Designing a minibinder against ferric uptake regulation protein

An arginine on a helix of bacterial ferric uptake regulation protein sits amid the site considered here, within reach of two helices of a 67-residue minibinder. All structures are computed, and every change in binding is a model's estimate rather than a measurement.

Target: MEAEALVRDLRSEGLRITAARRAICDALAANQGEHLNATEIRQRAEEGSGIRIDQSTVYRTIDVLERLDVLHHIHLGHGPAIVHLSAETDHQHLVCEHCGKMVDIPIDEVVEAFESLAHRHSFTSIQGTHFAIVGTCGDCATG

Starting binder: RKMTKVEADDVLDRVEDLANAQGISLKELFNKIEPELIKELKEKGGFDDESISLLIEMFREYVRRDQ

Co-folded model of the target and the binder:
């Protein structure tokens, strides 16, 4: 079902649904509980479809979906960004840099804190709210 | 005429389909056919030089992301 929603989103932008773009949508939907970068998404899409998919097609598809606020890039410090589907358009994440555990935080709590900080430093507009708060989860911190 | 992002994506998708049919990478095929692709986009597609340049830059930027 969610794969078909991604396909409809691409189609609504006027894109034809090639076998490669379908495979990418299937991989995104099937792996939404995992923390995969764009290269890993390509690998899963190739495994699931049996066709070769160019990495640039993965980036182009992800960029369209990100423009539609259907997915985000989450940066874990070093290394490639994690691609994450949003069931909702307005929440942020706590992400464990060691195991990739992800916790959703209500966006309003994050925005309020950041707007308060911005106002104290004479900023009046905050953009680029799609990010991860990277840390170490309790399991990884104990060992 | 000007090329939209959707049209540029469609061009690259079609090149990818052809590359897969030939068993080579999109990058390899694109580099081989670039002069002829530019000519066809200009002559048969009617796209202006600026739009064609943007297509090529878009492709090269995405290839760099493959790093």
């Amino acid at each position: 079902m969610e794969a078909e929603a991604l396909v409809r989103d691409l189609r609504s932008e006027g894109l034809r649904i090639t076998a490669a773009r379908r495979a990418i949508c299937d991989a995104l939907a099937a792996n939404q509980g995992e923390h995969l970068n764009a290269t890993e998404i390509r690998q899963r899409a190739e495994e699931g479809s049996g066709i070769r998919i160019d990495q640039s097609t993965v980036y182009r598809t992800i960029d369209v979906l990100e423009r539609l606020d259907v997915l985000h890039h989450i940066h874990l410090g070093h290394g490639p960004a994690i691609v994450h589907l949003s069931a909702e358009t307005d929440h942020q994440h706590l992400v464990c840099e060691h195991c990739g555990k992800m916790v959703d935080i209500p966006i309003d709590e994050v925005v309020e804190a950041f707007e308060s900080l911005a106002h104290r430093h004479s900023f009046t507009s905050i953009q680029g709210t799609h990010f991860a708060i990277v840390g170490t989860c309790g399991d990884c911190a104990t060992g | 005429r000007k090329m939209t992002k959707v049209e540029a994506d469609d061009v690259l998708d079609r090149v990818e389909d052809l590359a897969n049919a030939q068993g080579i990478s999109l990058k390899e095929l694109f580099n081989k056919i670039e002069p002829e692709l530019i000519k066809e986009l200009k002559e048969k597609g009617g796209f202006d030089d600026e739009s064609i340049s943007l297509l090529i830059e878009m492709f090269r930027e995405y290839v760099r992301r493959d790093q």

That arginine is the target's R60. It and the target's R21 form salt bridges with D9 and D13 on the binder's first helix, while the binder's third helix lies against target Y59 and D63. Each step alters binder residues in the working design, the best so far, and is compared with it.

Step 1. D9W+L12Q reduces predicted binding, and the complex cannot be modelled reliably. Tryptophan removes the charge that paired with target R21 and R60, while glutamine replaces a leucine that rested against R60. Either loss could be responsible.

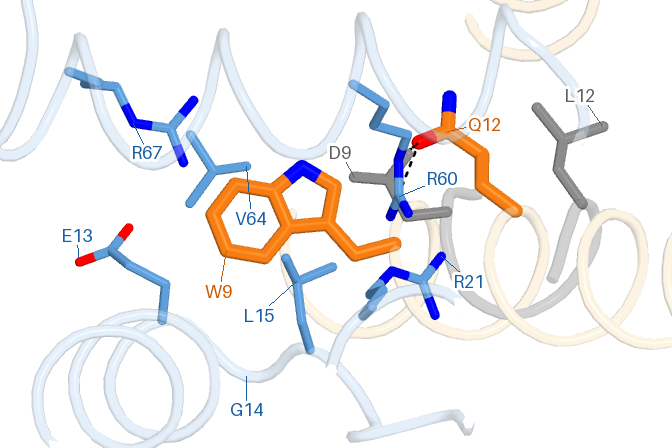
D9W+L12Q near target L15, R21 and R60, with old side chains gray, new ones orange and target residues blue. Each close-up shows one of several predicted models, with close polar atoms joined by dashes; the discussion ignores those that don't recur across predictions.

Step 2. R14W+I24K+Y62D is predicted to be deleterious, leaving the binder's placement uncertain. Y62, in the third helix, lay against target S56, Y59, R60 and D63 and hydrogen-bonded to D63. Aspartate is much smaller and may repel D63, although the other changes could contribute.

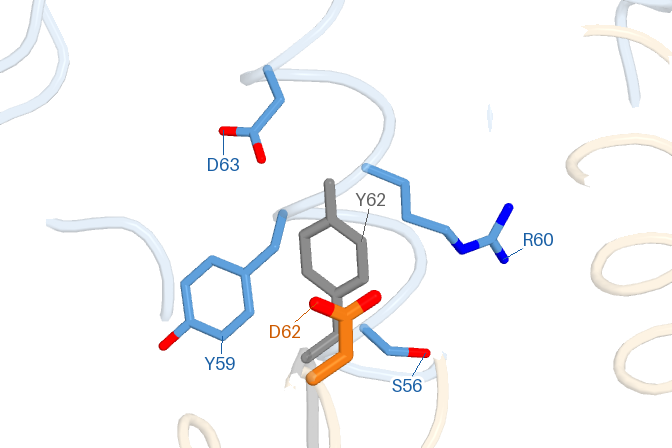
Y62D, overlaid on the earlier pose, with target S56, Y59, R60 and D63.

Step 3. With D9R+D13S+R65L, predicted binding is reduced and no dependable pose emerges. Both acids facing target R21 and R60 disappear, one becoming a positive charge. Leucine also cannot keep the salt bridge from the binder's R65 to target D63.

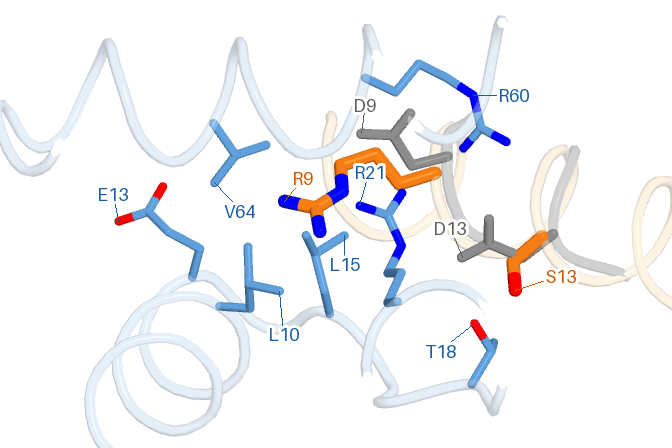
D9R+D13S, overlaid on the earlier pose, with target T18, R21 and R60.

Step 4. E16G+I24V+K39A lowers predicted binding and leaves the interface unresolved. E16 hydrogen-bonded to target T57 and the backbone of D54; glycine has no side chain for this and may loosen the first helix. The binder's I24 bonded to target R52 through its backbone, and K39 had no consistent contact.

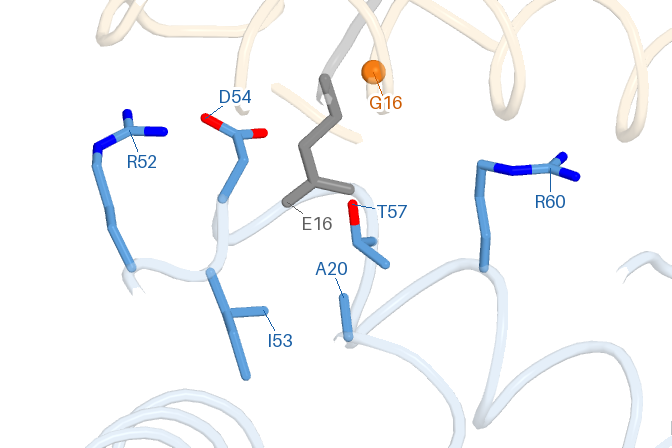
E16G beside target D54 and T57.

Step 5. D9E+D10N+F59Y improves predicted binding and becomes the working design. The longer E9 keeps the salt bridges to target R21 and R60 and now also packs against R60. N10 trades a salt bridge with target R16 for packing on it and hydrogen bonds to the backbone of G14 and R16, which an amide can donate. The binder's Y59 only grazes target S56. Like-charge approaches of binder K5 to target R67 and binder R14 to target R16 also vanish. The credit cannot be divided.

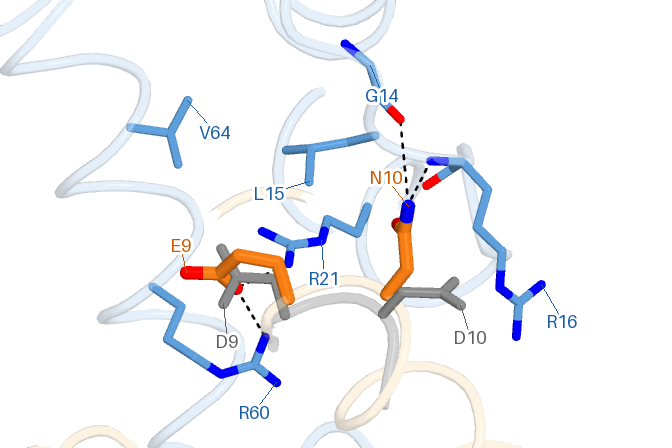
D9E+D10N with target G14, R16, R21 and R60.

Step 6. E9R+D13Q sharply reduces predicted binding, with no reliable pose. Both positions formed salt bridges with target R21 and R60. A positive and a neutral side chain now take their place, suggesting that this patch needs negative charge.

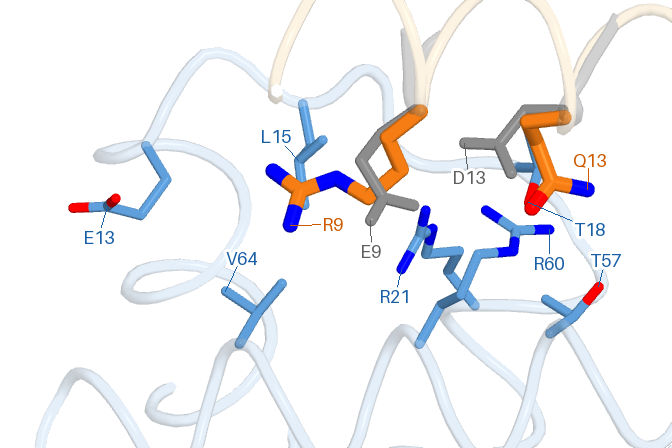
E9R+D13Q, overlaid on the earlier pose, with target R21 and R60.

Step 7. D13Q+I24Q+S25I is predicted to be strongly deleterious, and the binder has no settled position. E9 remains, but glutamine cannot reproduce the salt bridges of D13. Loop residues 24 and 25 only brushed target R52, so the lost charge is the likelier cause.

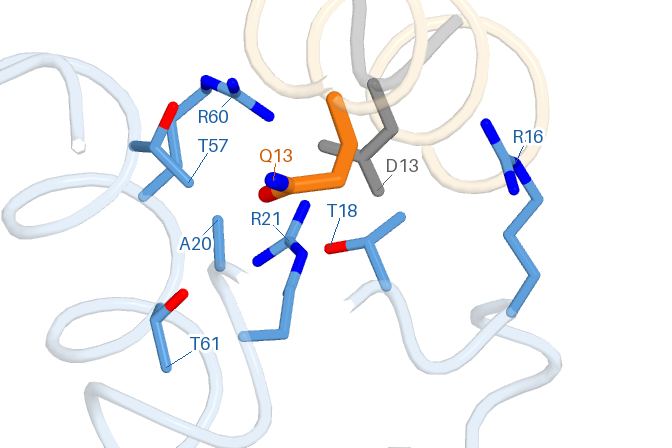
D13Q, overlaid on the earlier pose, with target T18, R21 and R60.

Step 8. Predicted binding falls steeply with L12E+I24Q+Y62W, and the docking becomes uncertain. L12 and Y62 both packed against target R60. Glutamate offers less nonpolar surface than leucine, while tryptophan is bulkier than tyrosine and lacks a hydroxyl to offer target D63.

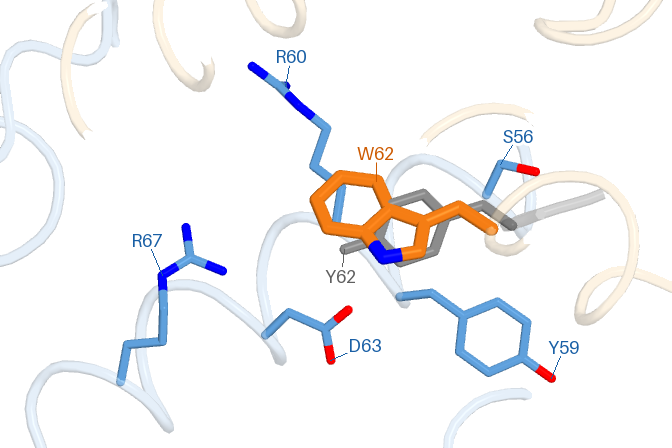
Y62W among target S56, Y59, R60 and D63.

Step 9. L12D+E16P+Y62K greatly reduces predicted binding and yields no trustworthy complex. The leucine and aromatic ring against target R60 are both replaced. Proline gives up the hydrogen bonds to target D54 and T57 and probably distorts the first helix.

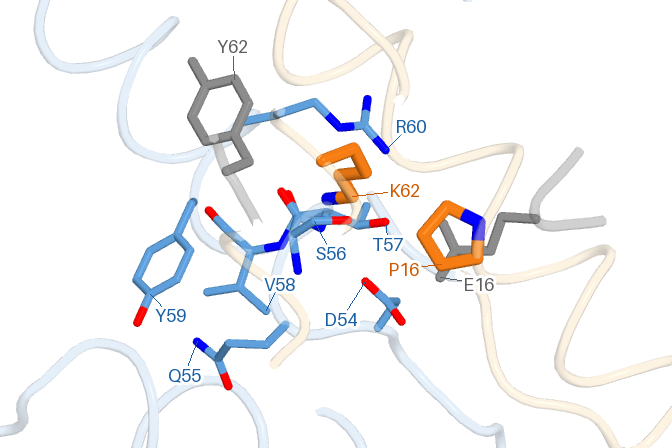
E16P+Y62K, overlaid on the earlier pose, with target D54, T57, Y59 and R60.

Step 10. E9A+L12G+D17S causes a large drop in predicted binding, without a well-defined pose. The smaller side chains cannot supply E9's salt bridges, L12's packing on target R60 or D17's salt bridge to target R16.

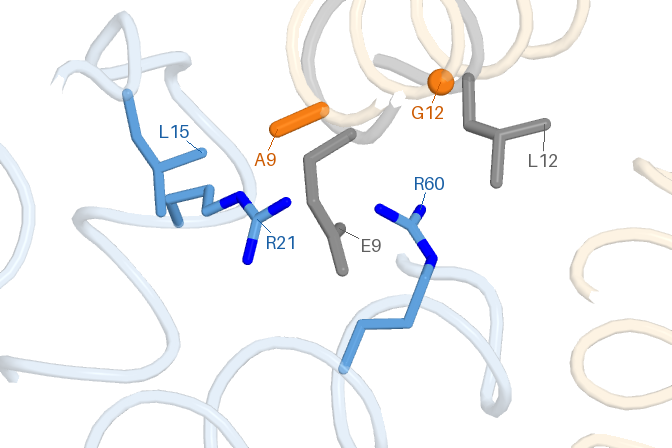
E9A+L12G, overlaid on the earlier pose, with target L15, R21 and R60.

Step 11. K5S+L26M is predicted to be beneficial and is carried forward. M26, in the second helix, packs on target D54 as leucine did, and position 5 has no lasting contact before or after. The binder's Y59 now packs on target S56, but these small differences do not clearly explain the gain.

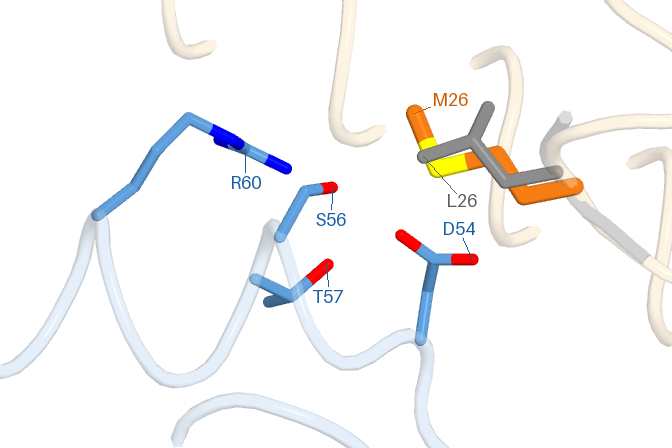
L26M beside target D54, S56 and T57.

Step 12. For E9R+D13E+R65K, predicted binding is much reduced and the pose is unreliable. Positions 13 and 65 keep their charges, though their geometry differs. The reversal at position 9, facing target R21 and R60, is the main suspect, as in steps 3 and 6.

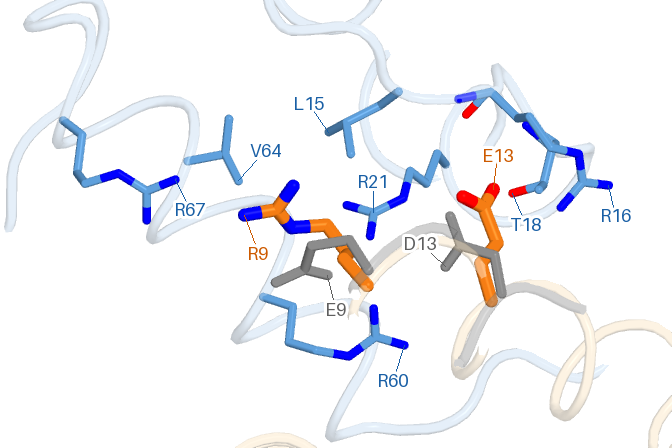
E9R+D13E, overlaid on the earlier pose, with target R21 and R60.

Step 13. V6A+N31D+E61S raises predicted binding and joins the working design. Alanine still packs on target G14, while positions 31 and 61 make no regular contact. The binder's D66 gains packing and a hydrogen bond with target Y59, and N10 bonds to the G14 backbone. The D17 salt bridge to target R16 and the packing on target S56 by binder Y59 are lost. A small shift in seating may account for the benefit.

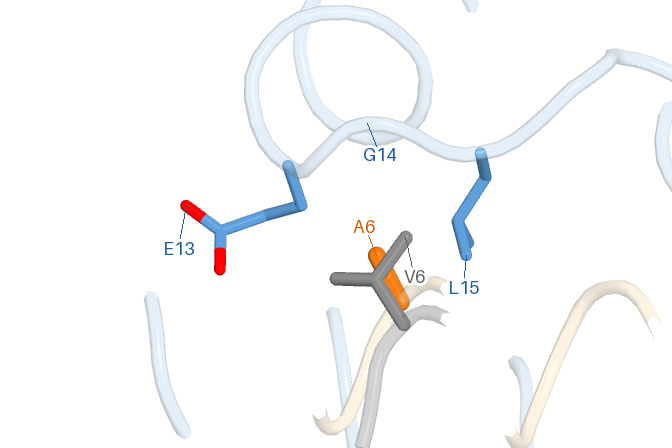
V6A against target E13, G14 and L15.

Step 14. E16G+I24V+M26F is predicted to be severely deleterious, with no convincing placement. As in step 4, the E16 hydrogen bonds to target D54 and T57 are removed. A rigid ring also replaces the methionine against D54.

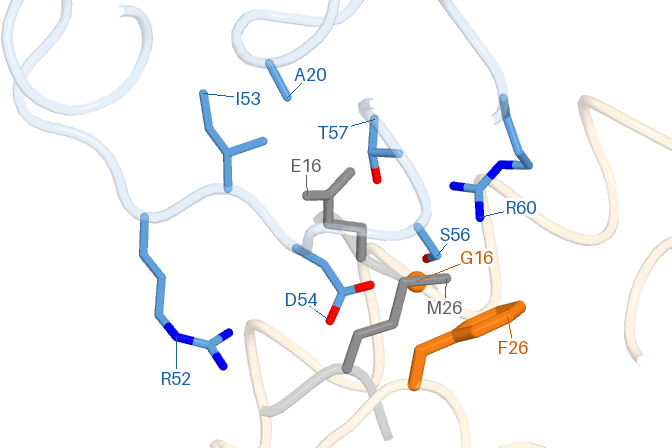
E16G+M26F near target D54 and T57.

Step 15. V15I+M26F+Y59F reduces predicted binding, though the interface holds. F26 still packs on target D54, so it probably does not explain step 14 alone. Position 15 stays out of contact and binder F59 skims target S56. The binder's D66 loses its contacts with target Y59, perhaps indirectly.

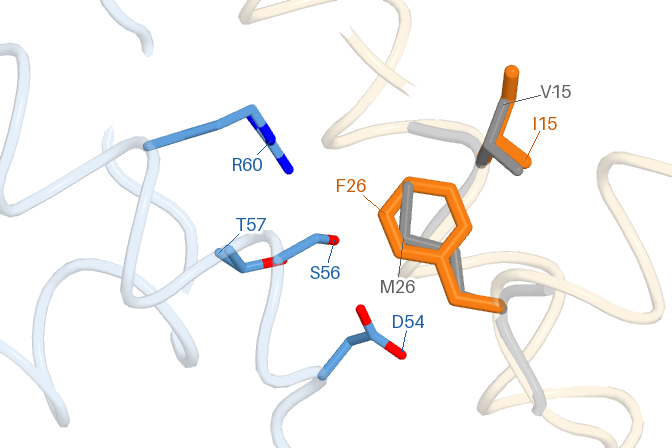
V15I+M26F with target D54, S56 and T57.

Step 16. With Y59L+D66F, predicted binding drops heavily and the arrangement is left in doubt. Phenylalanine cannot make D66's hydrogen bond to target Y59 and may be too bulky there. The binder's Y59 hardly touched the target, so any effect of leucine may lie within the fold.

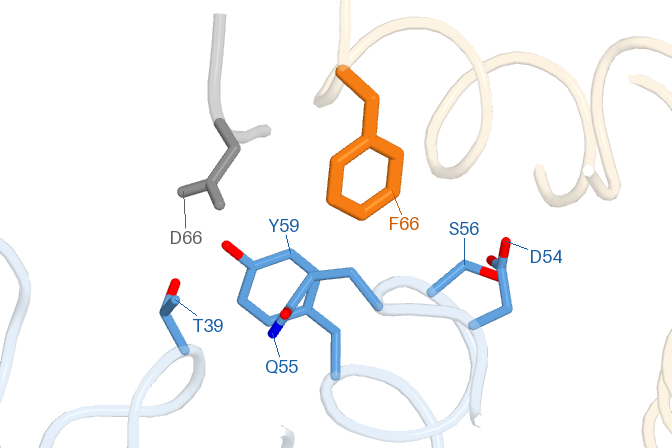
D66F, overlaid on the earlier pose, with target Q55 and Y59.

Step 17. N10A+E16G+M26T markedly weakens predicted binding, and no firm pose is found. The side chains that hydrogen-bonded to target G14, R16, D54 and T57 are removed, and threonine has less reach toward D54 than methionine.

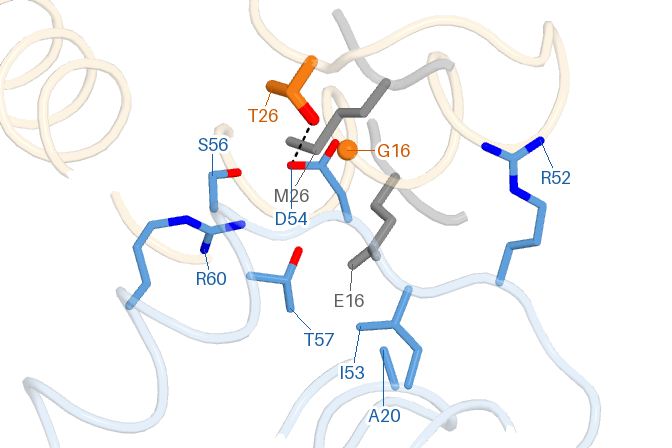
E16G+M26T near target D54 and T57.

Step 18. R14A+L55M+D66T improves predicted binding and is kept. T66 gives up the hydrogen bond to target Y59 but packs on both Q55 and Y59, so that bond appears dispensable. A14 removes a positive charge near target R16, which may help. M55 makes no persistent contact with the target.

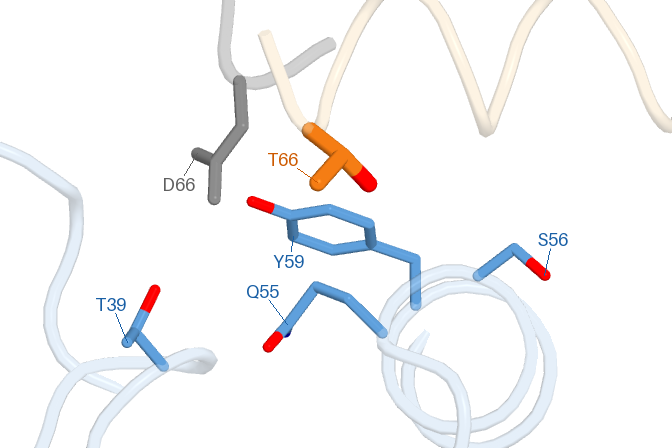
D66T beside target Q55 and Y59.

Step 19. N10D+D17S greatly lowers predicted binding, although the binder stays docked. D10 packs on target R16 but loses the backbone hydrogen bonds to G14 and R16, and no salt bridge returns. D17 had only glanced against target T18. This points to the amide at position 10, consistent with step 5, without isolating it.

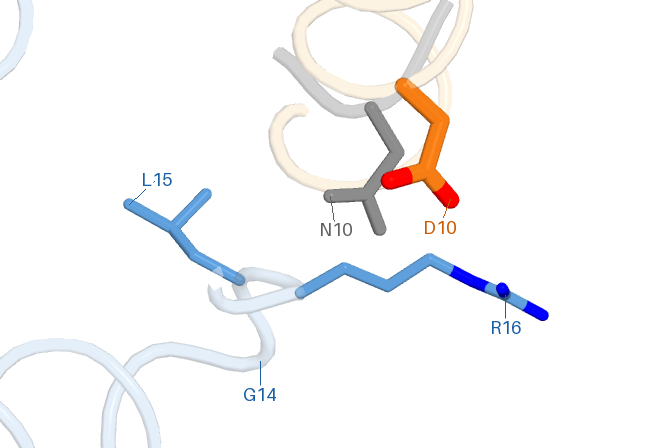
N10D beside target G14, L15 and R16.

The best design is that of step 18, which also carries the changes from steps 5, 11 and 13. Its predicted binding is far better than the starting binder's, and its interface is modelled with confidence.

Final binder: RKMTSAEAENVLDAVEDLANAQGISMKELFDKIEPELIKELKEKGGFDDESISLMIEMYRSYVRRTQ

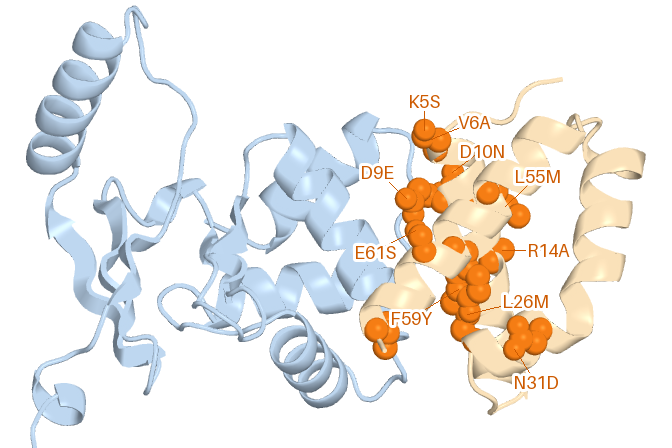
The final complex, with the target pale blue, the binder pale orange and side chains that differ from the start as orange spheres.

The predictions favor acids at binder positions 9 and 13, here glutamate and aspartate, facing target R21 and R60, with L12 and Y62 packed against R60. They favor hydrogen bonds from N10 to the target's G14 and R16 backbone, and from E16 to D54 and T57. The binder's Y62 and R65 engage target Y59 and D63, while N20 and the I24 backbone bond to target R52. At the edges, the favored design has a small A6 against target G14, a flexible M26 on D54 and a compact T66 on Q55 and Y59.

The predictions disfavor positive or neutral residues at 9 and 13, aspartate at 10, polar residues or glycine at 12, glycine or proline at 16, and the replacements tried for Y62. Because every change came with others, these preferences remain inferences from combinations.